# Designing a minibinder against ferritin

Target, ferritin: MLSKTIEKALNEQIRIEAESSQVYLAMASWAENLGFEGIAQFMYAHSDEERQHMLKLVKFVNERGGHAIVSELSAPPTEFGSFKDMFQELFNHEIMVSKSINELVHITLEERDYATHNFLQWYVSEQIEEEALARNILDKINLIGDDKSGFYLFDNDIKQLITVEDTGEQI

Starting binder: DPILELFREKIAKLEREFARLERRNDRNNARFALYVAQLAFEHYLAAVRAQGGASDADVAEARGLYERLADRIRRFLRRQ

This is the structural model for those sequences.
Amino acid sequence: MLSKTIEKALNEQIRIEAESSQVYLAMASWAENLGFEGIAQFMYAHSDEERQHMLKLVKFVNERGGHAIVSELSAPPTEFGSFKDMFQELFNHEIMVSKSINELVHITLEERDYATHNFLQWYVSEQIEEEALARNILDKINLIGDDKSGFYLFDNDIKQLITVEDTGEQI
Amino acid sequence: DPILELFREKIAKLEREFARLERRNDRNNARFALYVAQLAFEHYLAAVRAQGGASDADVAEARGLYERLADRIRRFLRRQ
């Protein structure tokens, strides 16, 4: 059973993960509108992954006897500056999500909610990978610098960072 | 030659970035750095053609800088 404190904190995390999915979808749409197919495909896939992160929390809250809330989300931006700016925002967003996960883990330890603590270790591991992925992308952008044709290389290369999500079956 | 100077600076930056990637064993970005180095050298050659040429010595230096970095990255990628 979930305490009221844990249930509230998990519902806040549901909202955060849902916002991640929405902002990454906005990035995908923006990249596609600008004609960058590789970036768009990556961001569409990443948005879908963030939606799965949200659903995993929803299911856990309901299974533990809480009520998972589908709350209002703020509209994401419609423009993101340069692609360097967009991926910097992606990195900053993942850092914020990591901090929210760490805070949630801390709360579970204070309340001795070891079942929720154990559940959240998947998210701790995911955030390590998400931060590393975002850093990897920024490293690529830094390698190309101001070279405009280098973004053509980047747009093709980023496709190889798309992973088939293994939480379901290979489709 | 300003074109060669810009190219030297680009390669020096790539060398510093590759050193970091090598220390982290980041093979994916090392492969990407190789592509960026290739592109930089292709752009150097295009700029040389657009200005009507360059000395043989300048072109040889640029090629040497590129090939040295590319060979270093390729050796790293062949390890393991």

All structures and binding changes described here are computed predictions, not measurements.

## Positions across the binder's three helices

Trial 1. What does R72F, in helix 3 of the binder, do to the starting design?

Result: The mutation is predicted to be neutral. Neither arginine nor phenylalanine makes a lasting contact with ferritin here, which probably explains why exchanging a charge for a ring matters so little. The starting sequence remains the working design.

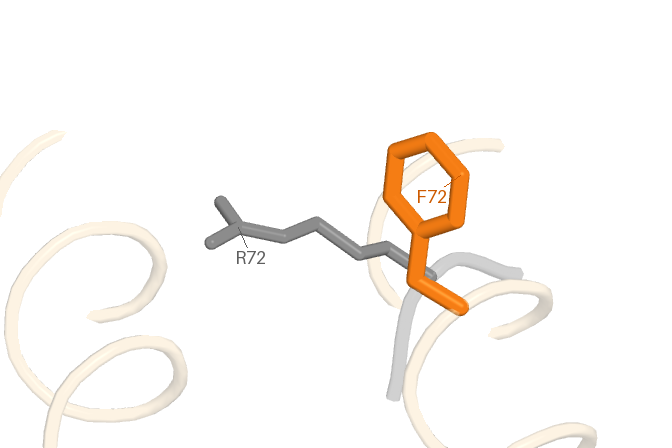
R72F, with no target residue near enough to draw; close-ups show the old side chain in gray, the new one in orange and target residues in blue. Throughout, dashed lines are the polar contacts of just the one model drawn; the description keeps to bonds found in a majority of the models.

Trial 2. How does the binder respond to K10N in helix 1?

Result: Computed binding goes down, and K10 stays. The lysine forms a salt bridge with target D147 and a hydrogen bond to the backbone of target I144. With asparagine, the binder has no reliable placement. A shorter, uncharged side chain cannot form the salt bridge and may also fall short of the backbone.

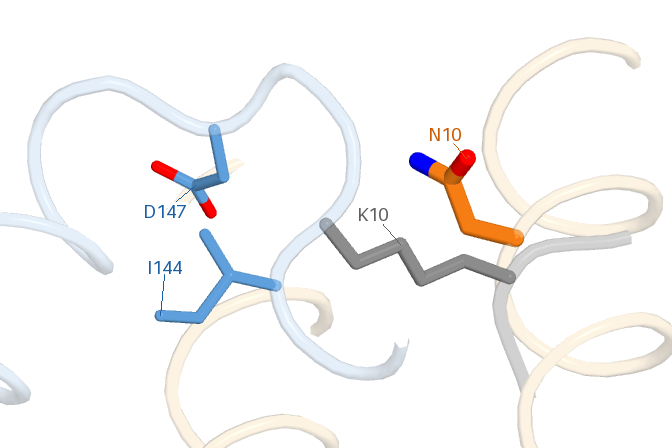
K10N with target I144 and D147.

Trial 3. What follows from F32H in helix 2?

Result: The predicted effect is strongly negative, so F32 stays. Phenylalanine lies against target K140, L143, I144, L153, F154 and D157, a hydrophobic patch with charged neighbors. The histidine variant cannot be positioned with confidence, suggesting that its smaller, more polar ring suits this patch poorly.

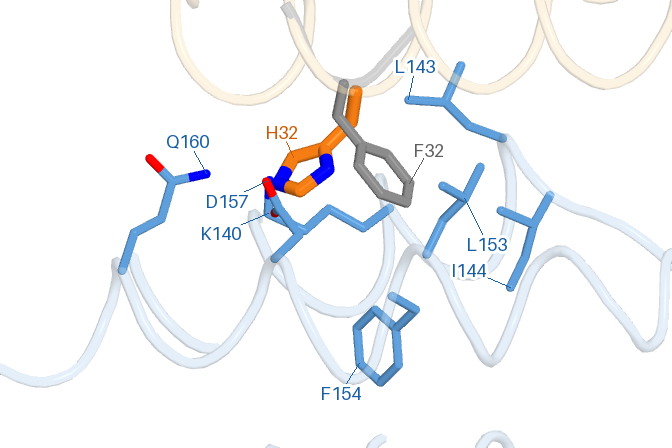
F32H laid onto the earlier design's pose, with target residues including K140, I144, L153 and F154.

Trial 4. What happens when E17D and L21P in helix 1 accompany F32M?

Result: The combination is predicted to be highly deleterious and is discarded. In the working design, binder E17 hydrogen-bonds to target N142, E17 and L21 rest on target L143, and F32 covers the hydrophobic patch. The variant has no dependable pose. Aspartate shortens the reach, proline can disrupt a helix and methionine lacks a flat ring, but their effects cannot be separated here.

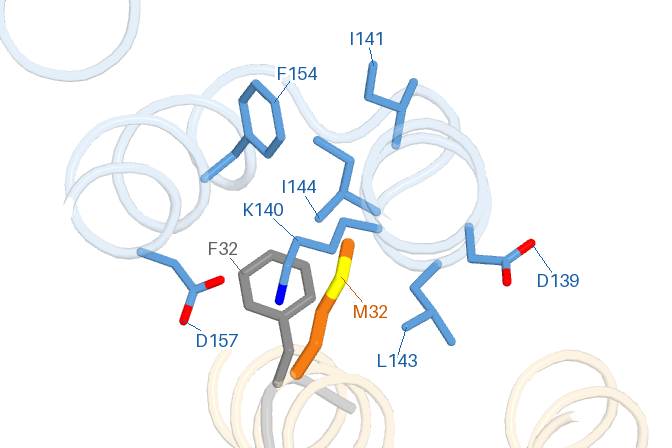
F32M laid onto the earlier design's pose, with target residues including K140, L143, I144 and F154.

## The loop between binder helices 1 and 2

Trial 5. What is the effect of N25L in the binder's loop?

Result: Computed binding goes up, and N25L enters the working design. Asparagine has no stable partner, while leucine just grazes target L143. Elsewhere, binder E17, L21 and R24 gain packing against target N142, D139 and R135, respectively, and binder D26 no longer sits close to the like-charged target D139. Binder F32 loses its contact with target L143, and H43 its hydrogen bond to target D147. The benefit may come more from this resettling than from leucine's own light contact.

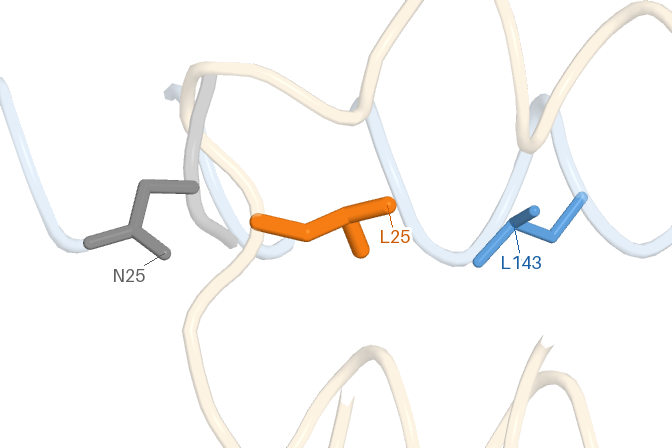
N25L beside target L143, with the old binder laid onto the new pose.

Trial 6. How does L25Y fare at the same position?

Result: It is inferior by the score, so L25 stays. Tyrosine finds no steady contact. Binder L14, E17 and L21 lose packing on target L143, N142 and D139, respectively, and binder D26 again approaches target D139. Binder K13 gains a backbone hydrogen bond to target N142 and F32 regains target L143, apparently without compensating. Leucine's shape, rather than bulk alone, seems to support the favored arrangement.

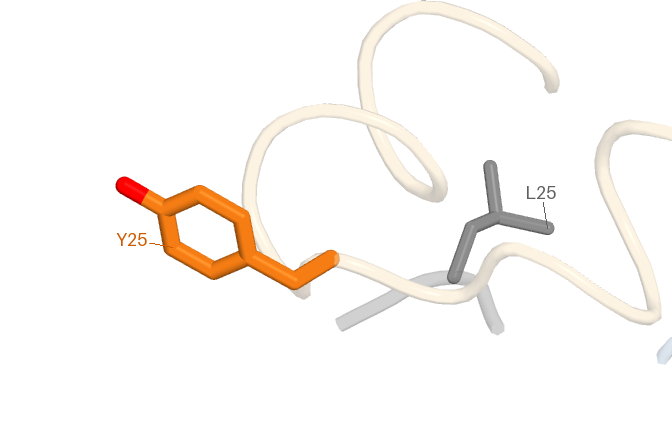
L25Y, with the old binder laid onto the new pose and no target residue near enough to draw.

## Along binder helix 2

Trial 7. What does Q38E do?

Result: The predicted effect is negative, and Q38 is retained. Neither side chain holds a contact with ferritin, yet the salt bridge from binder K10 to target D147 disappears, among other shifts. Binder D26 also loses a hydrogen bond to target N136 and comes close to target D139. Extra negative charge may be unwelcome near this aspartate-rich surface, though no direct contact shows that.

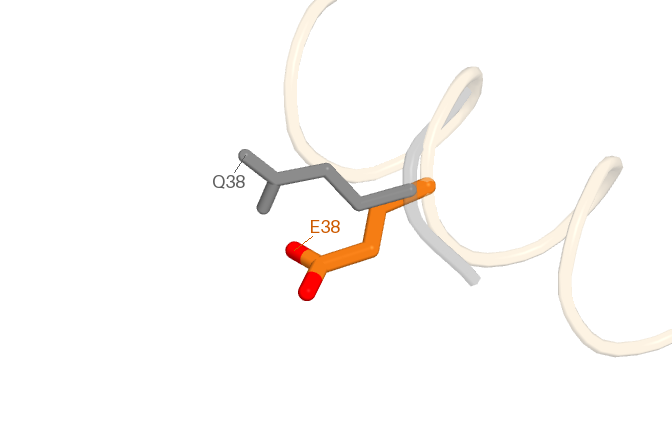
Q38E, with no target residue within drawing distance.

Trial 8. What comes of Y35R?

Result: The mutation is predicted to be beneficial and joins the working design. Tyrosine rests against target L153, whereas arginine only brushes it, so the contacts do not explain the gain. Longer-range attraction to target D157 is possible, but no salt bridge appears.

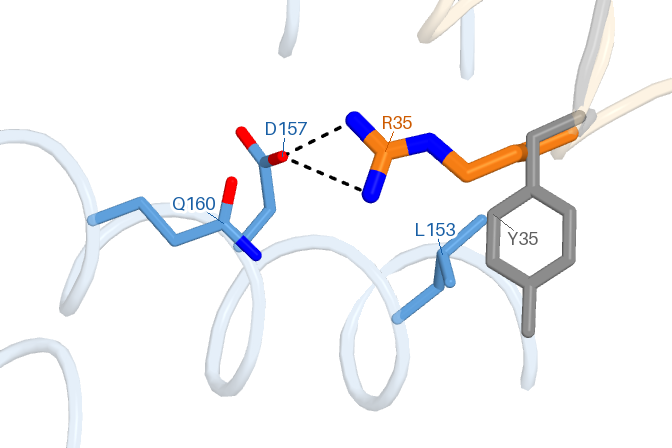
Y35R with target L153, D157 and Q160.

Trial 9. How does A33V affect the design?

Result: Computed binding drops sharply, and A33 stays. Alanine's methyl group sits against target L143, and with valine the binder has no trustworthy pose. The likely explanation is a close fit that leaves no room for a larger side chain.

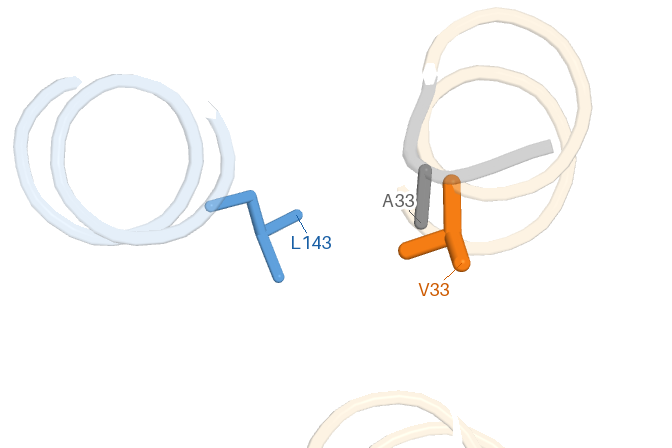
A33V with target L143.

Trial 10. What happens with F32Y?

Result: It is predicted to be strongly deleterious, so F32 is kept. Tyrosine preserves the packing on target K140, I144, L153, F154 and D157, and adds a hydrogen bond to the backbone of F154. Binder N29 loses packing on target K140, while H43 gains it on target S149. These contacts hardly explain so large a loss. As with histidine, placing a polar group in this patch may cost more than it returns.

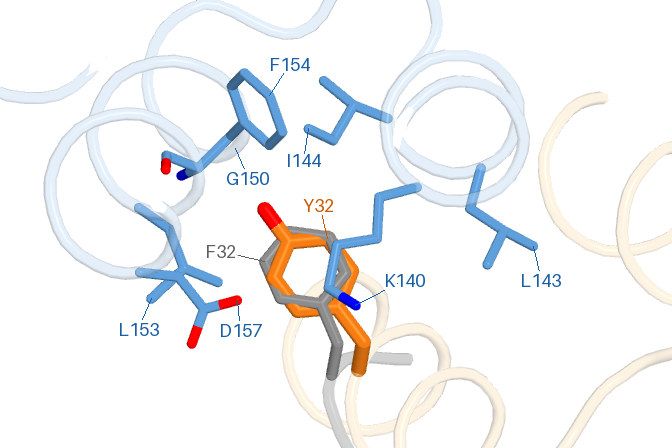
F32Y with target residues including K140, I144, L153, F154 and D157.

## Beside the target's loop at G145 and D147

Trial 11. What is the joint effect of K13F and E15K in helix 1 and H43R in helix 2?

Result: The predicted effect is positive, and all three are carried forward. Binder position 13 trades a salt bridge with target D146 for packing on target G145, where the absence of a side chain can let a ring approach the backbone. Binder position 43 exchanges a hydrogen bond to target S149 for packing on it. Position 15 has no persistent contact before or after, and binder E17 loses packing on target N142. No single mutation can be given the credit.

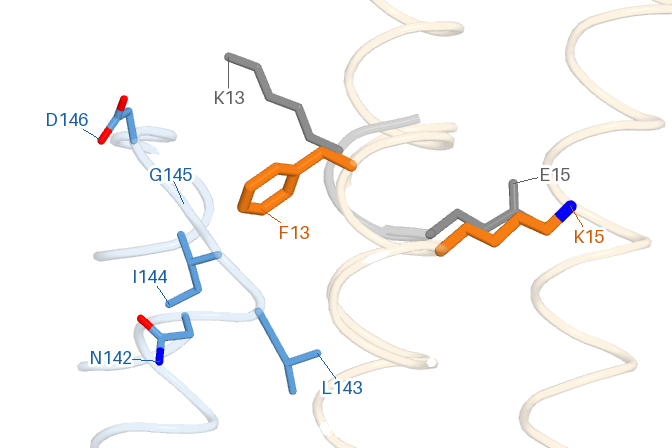
K13F and E15K with target N142, L143, I144, G145 and D146.

Trial 12. What does A40M in helix 2 change?

Result: The variant is superior by the score and becomes the working design. Alanine makes no steady contact, while the longer methionine lightly touches target D147. Its flexible chain may fill spare room beside the target's loop, although so faint a contact is thin evidence.

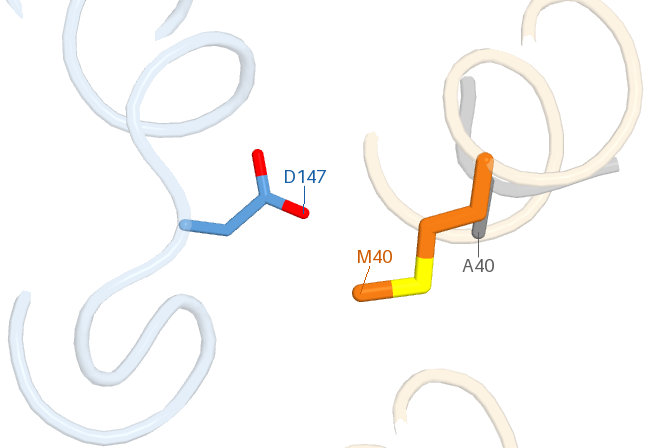
A40M with target D147.

## Around target L143

Trial 13. What does A33M in helix 2 change?

Result: Computed binding falls steeply, and the mutation is dropped. Methionine still meets target L143, and binder N29 gains packing on target N136. However, binder F13 comes away from target G145, and L14 from target L143. Together with A33V, this suggests that extra bulk at position 33 keeps the binder from seating closely.

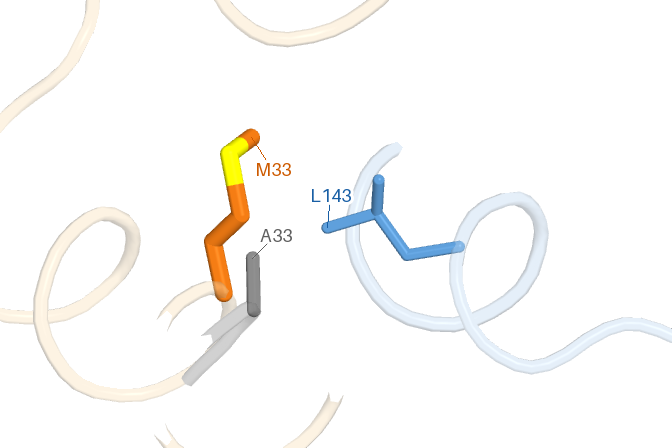
A33M with target L143.

Trial 14. How does A33M behave together with Y66L and R72F in helix 3?

Result: The set is far inferior by the score and is not adopted. Neither helix 3 position engages ferritin before or after. Binder M33 rests on target L143 as alanine does, but L14 and L21 both lose that residue, and binder F13 shifts onto it from target G145. A33M is the probable cause, since it carries a large predicted penalty alone.

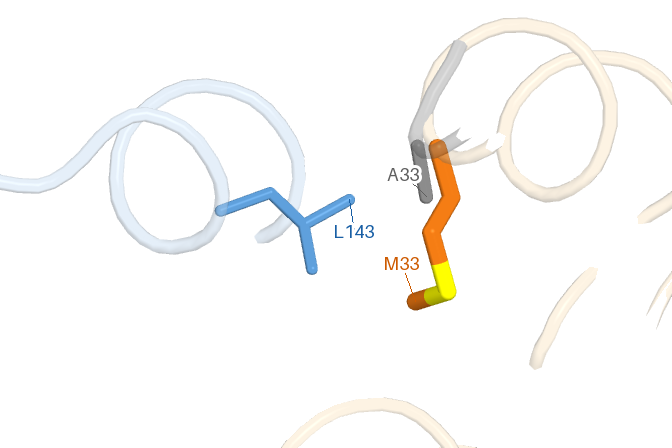
A33M in the combined variant, with target L143.

Trial 15. What do L21Y in helix 1 and N29S and F32Y in helix 2 do together?

Result: The predicted effect is strongly negative, and none is kept. Binder position 21 leaves target D139 and L143 to pack against and hydrogen-bond with target N142. Binder N29 bonds to the backbone of target N136 and leans on target K140, whereas serine makes only glancing contacts. Binder Y32 adds backbone hydrogen bonds to target G150 and F154 but loses target D157. Given trial 10, F32Y could account for the loss, leaving the other mutations' shares unknown.

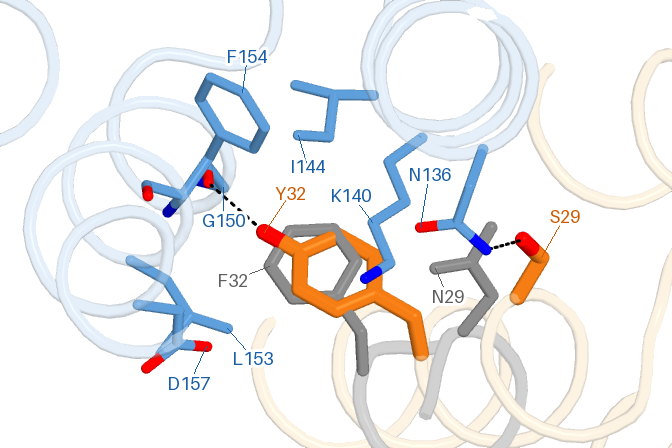
F32Y and N29S with target residues including N136, K140, G150 and F154.

Trial 16. What is the effect of F18H in helix 1?

Result: It is predicted to be deleterious, and F18 stays. Both rings merely skim target L143, so the contacts leave the difference unexplained. Histidine may be too polar beside that leucine, or may support the binder's own fold less well.

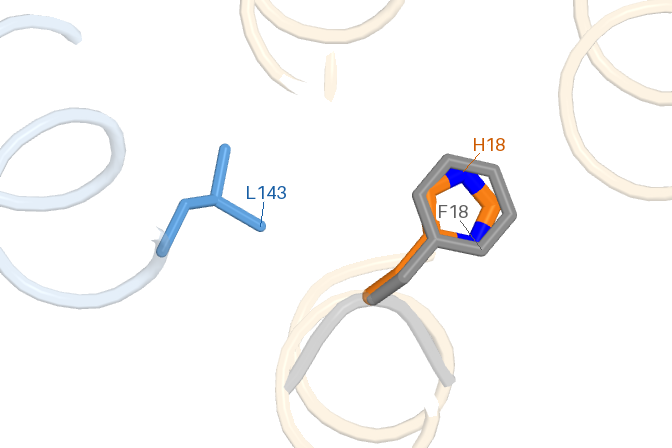
F18H with target L143.

## The whole interface

The best design comes from trial 12 and carries K13F, E15K, N25L, Y35R, A40M and H43R. Its predicted binding is far better than that of the starting design, and its interface is modelled with confidence.

Final binder: DPILELFREKIAFLKREFARLERRLDRNNARFALRVAQLMFERYLAAVRAQGGASDADVAEARGLYERLADRIRRFLRRQ

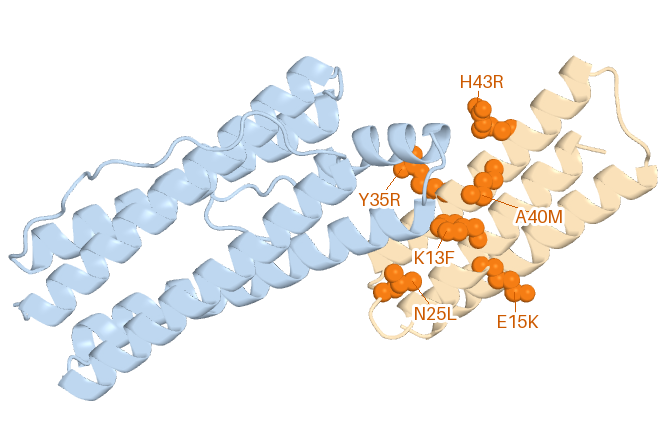
The final complex, with ferritin in pale blue, the binder in pale orange and side chains that differ from the start as orange spheres.

The predictions favor a closely fitted nonpolar center. Phenylalanine at binder position 32 covers target I144, L153 and F154, and a small alanine at 33 sits against target L143, along with binder L14, E17 and L21. Binder V36 and L39 extend this surface, though neither is varied here.

Around that center, the favored design pairs binder K10 with target D147 and binder R24 with target D139, while binder D26, N28 and N29 hydrogen-bond to target N136 or K140. At the edges, the predictions prefer leucine at binder position 25, arginine at 35 and methionine at 40, and support F13, K15 and R43 only as a group. They argue against polar rings at 18 and 32, larger side chains at 33, tyrosine at 25, glutamate at 38 and replacing K10 with asparagine.